# Fitting a nanobody to the helical face of Putative Immunity protein 63

A phenylalanine projecting from a helix marked this site on Putative Immunity protein 63 from Marinoscillum. With a neighbouring histidine and another phenylalanine, it formed an aromatic patch under the starting nanobody's CDR3. Every structure and binding effect described here was computed, and none was measured.

Target sequence: MTIEEVQNEMRRMAQLIGAKSDQLPTVCRLQGGGRPNINISDDGLLSYEAYERGLQVFCYTFTDLEELMYHTFQHVVPAMASAHAMEMDPSGQDFHKHFLIKKIELMSRIKPEWGQRVEDEYNQAPY

Starting nanobody: DVQLQESGGGLVQAGGSLRLSCAASGSIRYYYDMGWWRQAPGKEREFVARISNGGDTKLADSVKGRFTISIDSAENTLALQMNRLKPEDTAVYYCFAVATNFYWGQGTQVTVSS

Co-folded model of the target and the binder:
Amino acid sequence: MTIEEVQNEMRRMAQLIGAKSDQLPTVCRLQGGGRPNINISDDGLLSYEAYERGLQVFCYTFTDLEELMYHTFQHVVPAMASAHAMEMDPSGQDFHKHFLIKKIELMSRIKPEWGQRVEDEYNQAPY
Amino acid sequence: DVQLQESGGGLVQAGGSLRLSCAASGSIRYYYDMGWWRQAPGKEREFVARISNGGDTKLADSVKGRFTISIDSAENTLALQMNRLKPEDTAVYYCFAVATNFYWGQGTQVTVSS
């Protein structure tokens, strides 16, 4: 699995939802400051990681590009869904409903199965 | 997962003030929005206030001019300053946060006596 393969797949998926490059993690270009970075180890292990002031904030590992991409967009999509929910509900009363619906819709644009996966996860822990 | 813990509720006379706090388990600078809901007895939860990580705020019309929402980055907390409290502000107040999902805490009781 090459850097270019990961970048191309991530860009393809980002275009489906209108996500901009600054909303995406870097790929094998750790910047620090809490910005997520995807790393590819020599043996092909994928990680989704962030560092701040030289300290690890988080690190998740994957052996499968699809699972890495699902995790990546579960971190990208909420910002877009939040912005949409603010526009749709100026009162704020139904913000959480608009947020969830938009999150499912955006993930469904990438893959219908991902929209269903988000909905299933919500239904198991709706609170 | 995000864990949220509210504090600062209590009994106060009408016209008085309270300050609610919400402690978050993760660094709040990574959240997209934080805010407050409230639920009065026999009513549905209603929105009170929200602040984005960019500093933009939104308050419910019923509390504009009386409530102020803010973030304390040093303490990693969200605050709600409630001034000129009225009996109709009596409710359980819930902190919420928007990150990968929508999260809220267990709530803190605010009771405003006439």

Numbering runs sequentially along each chain, with no antibody scheme. Each trial was made on the best design up to that point, called the baseline, and all replacements were in the binder.

## CDR3 on the aromatic patch, CDR1 alongside

Trial 1 made Val98Tyr in CDR3, where the valine rested against target Phe95 and Phe99. The variant was predicted to bind far more weakly. It could not be placed reliably on the target, so the reason is a guess: tyrosine probably needed more room than the rings allowed.

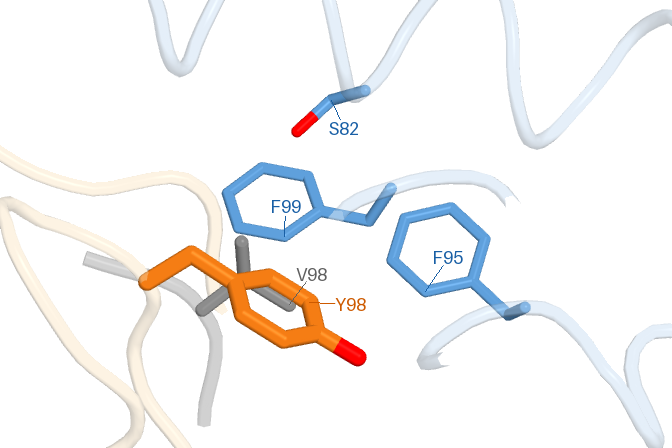
Val98Tyr beside target Ser82, Phe95 and Phe99, with the old side chain gray, the new one orange and target residues blue. In every panel, a dashed line is a polar contact in that particular model; only those that persist from model to model count as bonds in the text.

Trial 2 was Arg29Leu + Phe102Tyr. In CDR1, Arg29 formed a salt bridge with target Glu52 while lying near the like charge of target Arg53, and in CDR3, Phe102 covered target Phe95, His96 and Phe99. The pair was expected to hurt, and no dependable complex emerged. Losing the salt bridge or burying a hydroxyl among the rings could each have been responsible.

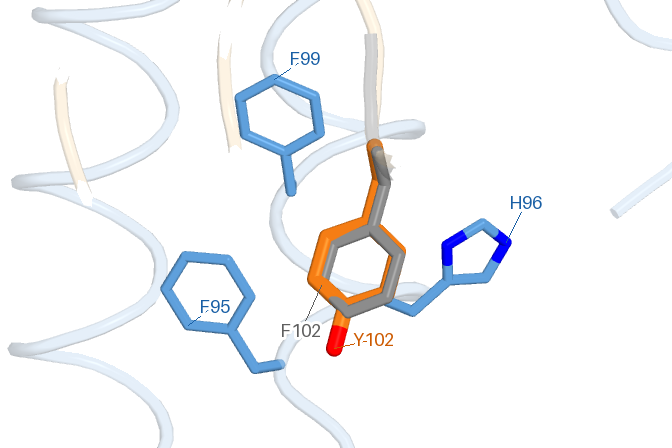
Phe102Tyr with target Phe95, His96 and Phe99.

Arg29Glu + Thr100Ser, in trial 3, changed the same arginine along with a CDR3 threonine that touched target His75 and hydrogen-bonded through its backbone to target Lys103. This design was expected to be a weaker binder. Its placement was also uncertain. A glutamate facing target Glu52 would plausibly be repelled, although the threonine's missing methyl may have contributed.

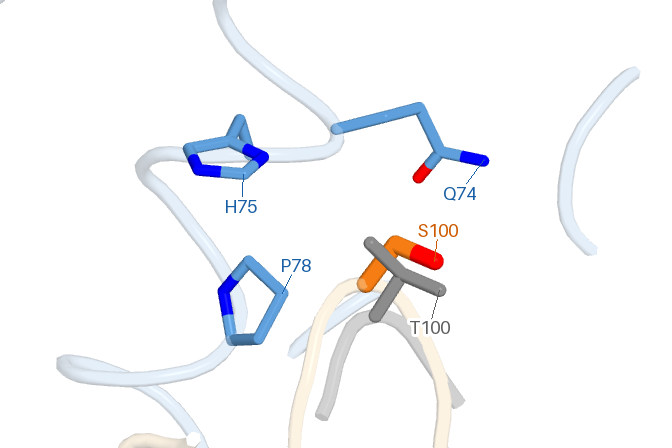
Thr100Ser near target Gln74, His75 and Pro78.

Trial 4 introduced Tyr32His in CDR1. The tyrosine lay on target Pro78 and Ala79 and hydrogen-bonded to the backbone of target His75. The variant was predicted to bind more tightly and became the baseline. Histidine kept those interactions, while binder Thr100 gained contact with target Gln74 and framework Trp37 lost contact with target His96. The smaller ring may have fitted the helix more comfortably, but the contacts gave no clear explanation.

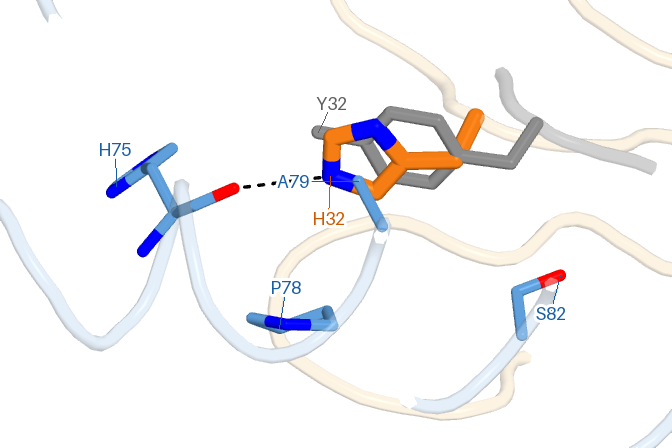
Tyr32His against target His75, Pro78, Ala79 and Ser82.

In trial 5, Ser27Gly removed a CDR1 side chain that had no lasting contact with the target. Predicted binding stayed about the same, and the baseline was kept. Glycine made no contact either, which suggested a position outside the interface, although binder Trp37 returned to target His96.

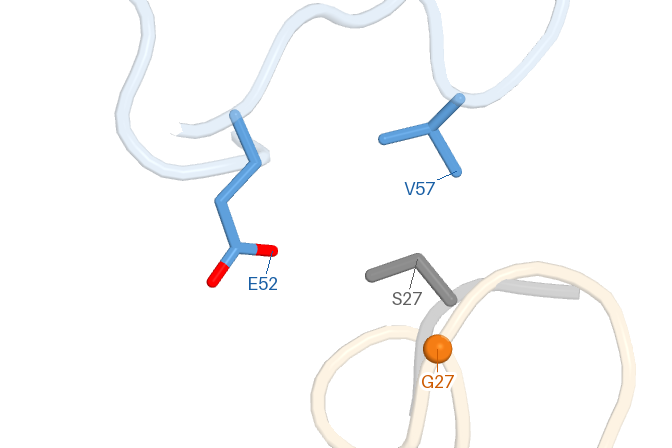
Ser27Gly with target Glu52 and Val57.

Trial 6 combined Thr100Ser + Phe102Lys. The threonine now touched target Gln74 and His75, and the phenylalanine met target Phe95, His96, Phe99 and Tyr127. A far weaker binder was expected, and no reliable bound arrangement was found. Putting a charged, flexible chain into an aromatic patch seemed the likelier cause, but Thr100Ser was never tested alone.

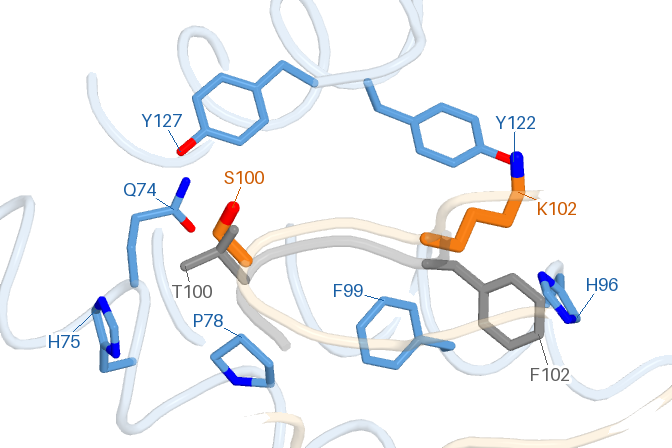
Thr100Ser + Phe102Lys among target Gln74, His75, His96, Phe99 and Tyr127.

## The loops around target His75 and Met86

Trial 7 was Lys58Leu + Ala99Phe. In the baseline, Lys58 of CDR2 had no persistent partner, and Ala99 of CDR3 only grazed target Pro78. The design was predicted to bind far more tightly, and both replacements were carried forward.

The binder's new Phe99 lay against target His75, while Leu58 brushed the target loop from Pro90 to Gly92. The framework also engaged more: Trp37 met target His96, Phe47 met target Gln93, and Arg45 hydrogen-bonded to the backbone of target Tyr127. Binder His32 lost its hydrogen bond, and binder Asn101 its contact with Tyr127. A ring filling space that alanine left empty is an attractive explanation, but the leucine's share could not be separated.

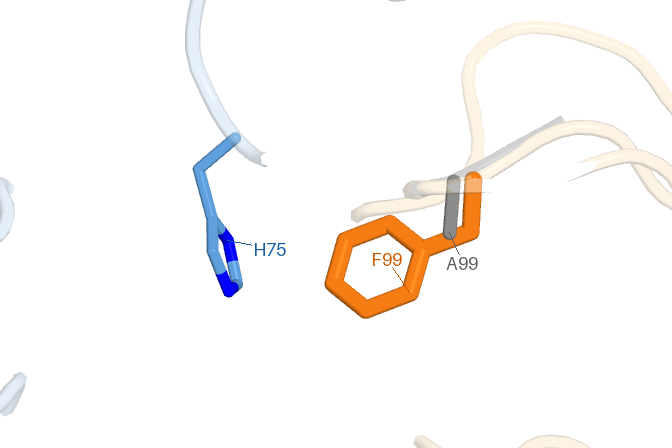
Ala99Phe beside target His75.

Asp33Asn + Asp56Ile followed in trial 8. Asp33 of CDR1 hydrogen-bonded to target Ser82, whereas Asp56 of CDR2 touched nothing consistently. These replacements were expected to help, and the design became the baseline. Asn33 kept the hydrogen bond and also touched target Phe95, and Ile56 reached target Met86. Binder Asn101 gained a hydrogen bond to target Tyr127, and binder Arg29 was no longer close to target Arg53. Carboxylates are costly to strip of water, so removing either or both may have suited this rather nonpolar surface.

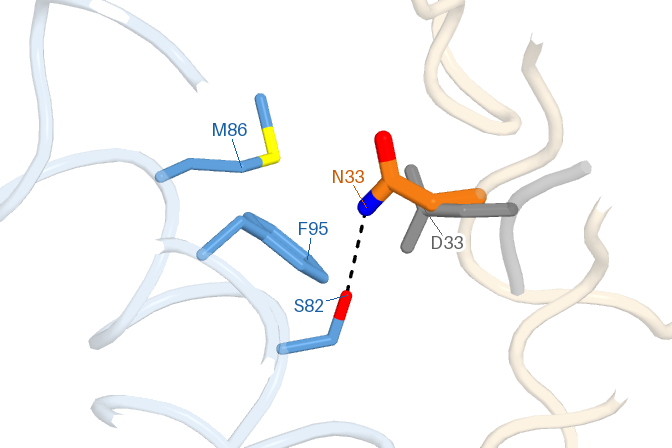
Asp33Asn with target Ser82, Met86 and Phe95.

Trial 9 made Arg50Val + Phe99Tyr. Arg50 of CDR2 now leaned on target Phe95, and binder Phe99 on target His75. The variant was predicted to bind more weakly. Tyrosine stayed on His75, but valine touched target Met86 instead of Phe95. Binder Ser52 and Ile56 came off Met86, and the hydrogen bond from Asn101 to target Tyr127 disappeared. Valine may have been too short to cover Phe95, or the added hydroxyl may have been poorly accommodated.

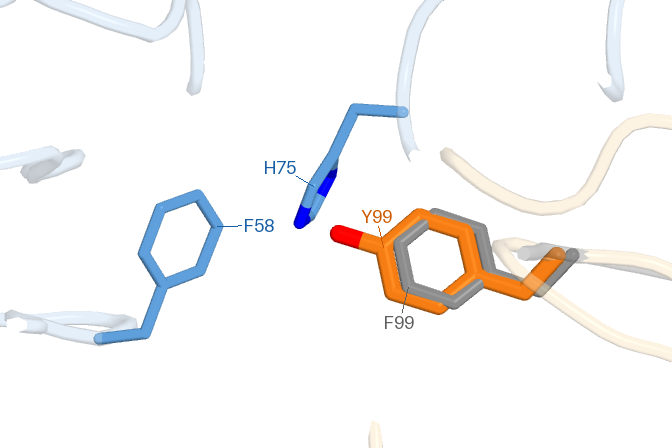
Phe99Tyr near target Phe58 and His75.

Trial 10, Arg50Glu + Val98Leu, changed side chains that both met target Phe95, with the valine also touching target Phe99. The combination was expected to hurt badly. Leucine still contacted both rings, but glutamate only skimmed target Met86 and Phe95. Binder Asn33 and Ser52 lost their packing, and Arg29 was again near target Arg53. An acid beside a nonpolar patch and crowding by the larger leucine were both plausible causes.

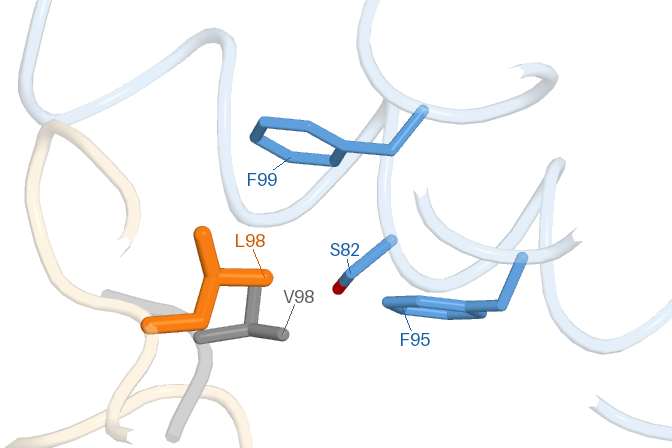
Val98Leu beside target Ser82, Phe95 and Phe99.

## Polar contacts at target Glu52 and Lys103

Trial 11 paired Tyr30Phe + Thr100Arg. Tyr30 of CDR1 sat on target Gly34 and hydrogen-bonded to target Glu52, while Thr100 touched target His75 and bonded through its backbone to target Lys103. Little change in binding was predicted, so the baseline stood. Phenylalanine kept the Gly34 contact without the hydrogen bond. Arginine preserved the threonine's interactions and added target Gln74, while binder Asn101 lost its bond to target Tyr127. Either both positions were tolerant, as a backbone-mediated bond would allow at 100, or gains and losses cancelled.

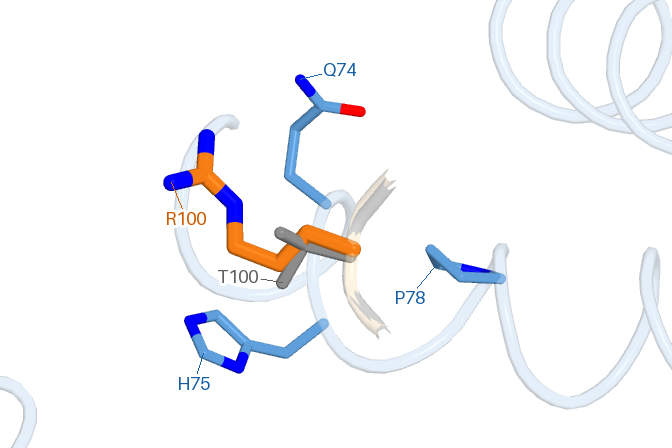
Thr100Arg with target Gln74, His75 and Pro78.

In trial 12, Arg29Asn + Phe99Ile replaced the arginine paired with target Glu52 and the ring lying on target His75. The result was expected to be a weaker binder. Asparagine offered Glu52 a neutral hydrogen bond in place of the salt bridge, and isoleucine left His75, making only glancing contact with target Pro78. Both looked like poorer substitutes, though their costs could not be told apart.

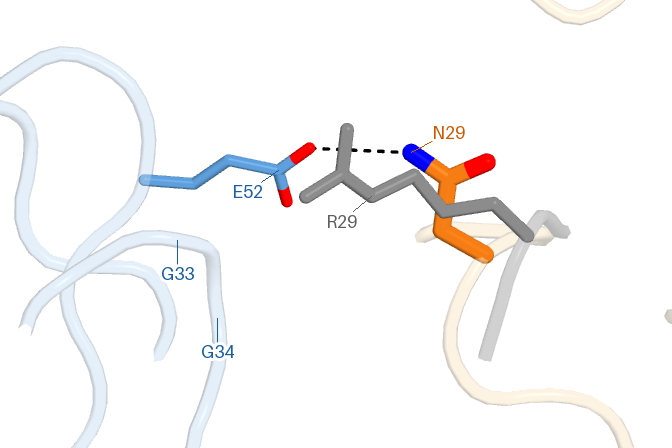
Arg29Asn near target Gly33, Gly34 and Glu52.

Trial 13 was Ser52Thr + Asn101Asp. Ser52 of CDR2 touched target Met86, and Asn101 of CDR3 hydrogen-bonded to target Lys103 and Tyr127. This design was predicted to bind more weakly. Threonine stayed on Met86, and aspartate formed a salt bridge with Lys103 but gave up Tyr127. Binder Asn33, Arg50 and Ile56 lost their packing. The new ion pair may not have repaid the cost of desolvating aspartate, or the extra methyl may have disturbed CDR2.

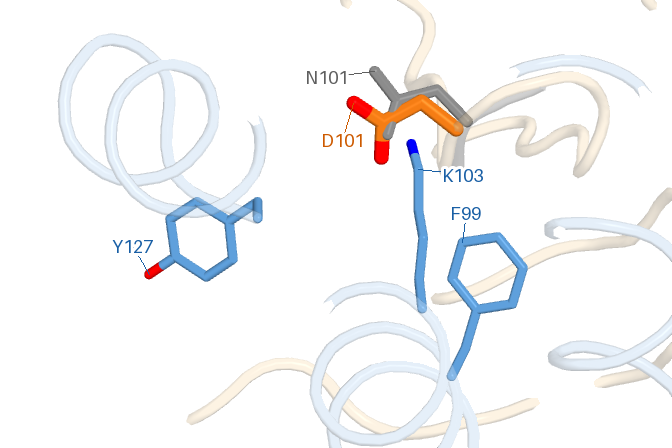
Asn101Asp with target Phe99, Lys103 and Tyr127.

## CDR2 over target Met86 and Phe95

Trial 14 tested Ser52Asp alone, at the serine touching target Met86. It was expected neither to help nor to hurt appreciably, and was not kept. Aspartate found no stable partner, binder Asn33 and Arg50 came off target Phe95, and Ile56 came off Met86. Those contacts therefore seemed to count for little, which made their loss a doubtful explanation for trial 13.

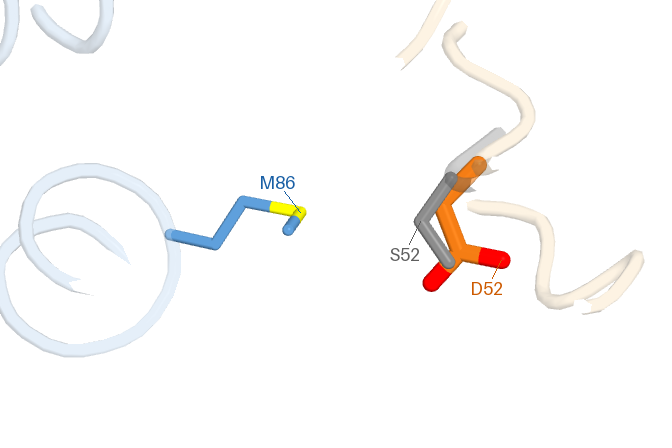
Ser52Asp beside target Met86.

Arg50Met, in trial 15, replaced the arginine resting on target Phe95. The variant was predicted to bind about as tightly as the baseline, which was retained. Methionine reached both target Met86 and Phe95, while binder Ile56 left Met86 and the hydrogen bonds to target Ser82 and Tyr127 were lost. This suggested that a long side chain mattered more at position 50 than a positive charge.

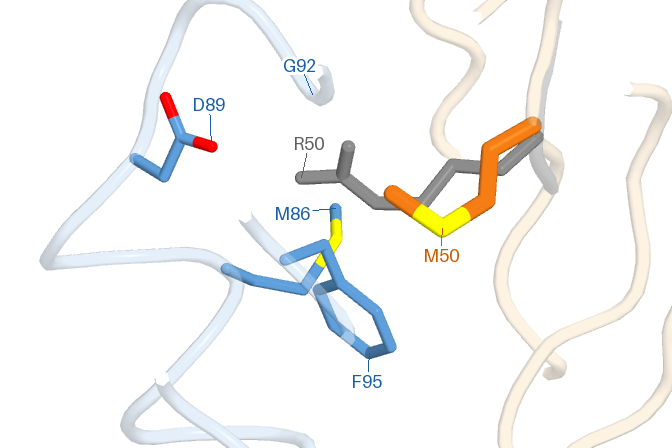
Arg50Met among target Met86, Asp89, Gly92 and Phe95.

## The whole interface

The best design came from trial 8 and carried Tyr32His + Asp33Asn + Asp56Ile + Lys58Leu + Ala99Phe. It was expected to be a far stronger binder than the starting nanobody, and its interface was modelled with confidence.

Final nanobody: DVQLQESGGGLVQAGGSLRLSCAASGSIRYYHNMGWWRQAPGKEREFVARISNGGITLLADSVKGRFTISIDSAENTLALQMNRLKPEDTAVYYCFAVFTNFYWGQGTQVTVSS

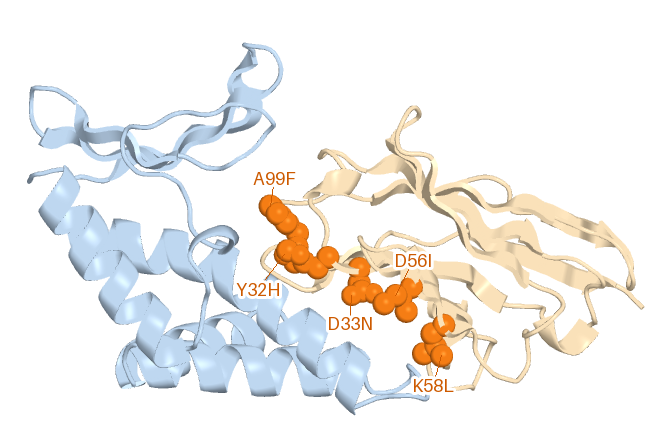
The final complex, with the target pale blue, the binder pale orange and side chains that differ from the start as orange spheres.

The predictions favored a nonpolar CDR3 core: a compact valine at binder position 98 and phenylalanine at 102 against the target's aromatic patch, with another phenylalanine at 99 on target His75. Framework Trp37, Arg45 and Phe47 added contacts but were never varied.

Around that core, they favored histidine at 32, the only gain isolated by a single replacement. Paired replacements supported arginine at 29 for target Glu52, neutral amides at 33 and 101 for target Ser82 and Lys103, and aliphatic side chains at 56 and 58. Position 50 accepted arginine or methionine, both long enough to reach target Phe95, while 27, 30, 52 and 100 showed some latitude.

The predictions disfavored extra bulk at 98 and, on the less direct evidence of pairs, a hydroxyl or charge at 102, a short or acidic residue at 50, an acid at 101, and loss of the positive charge at 29 or the phenylalanine at 99.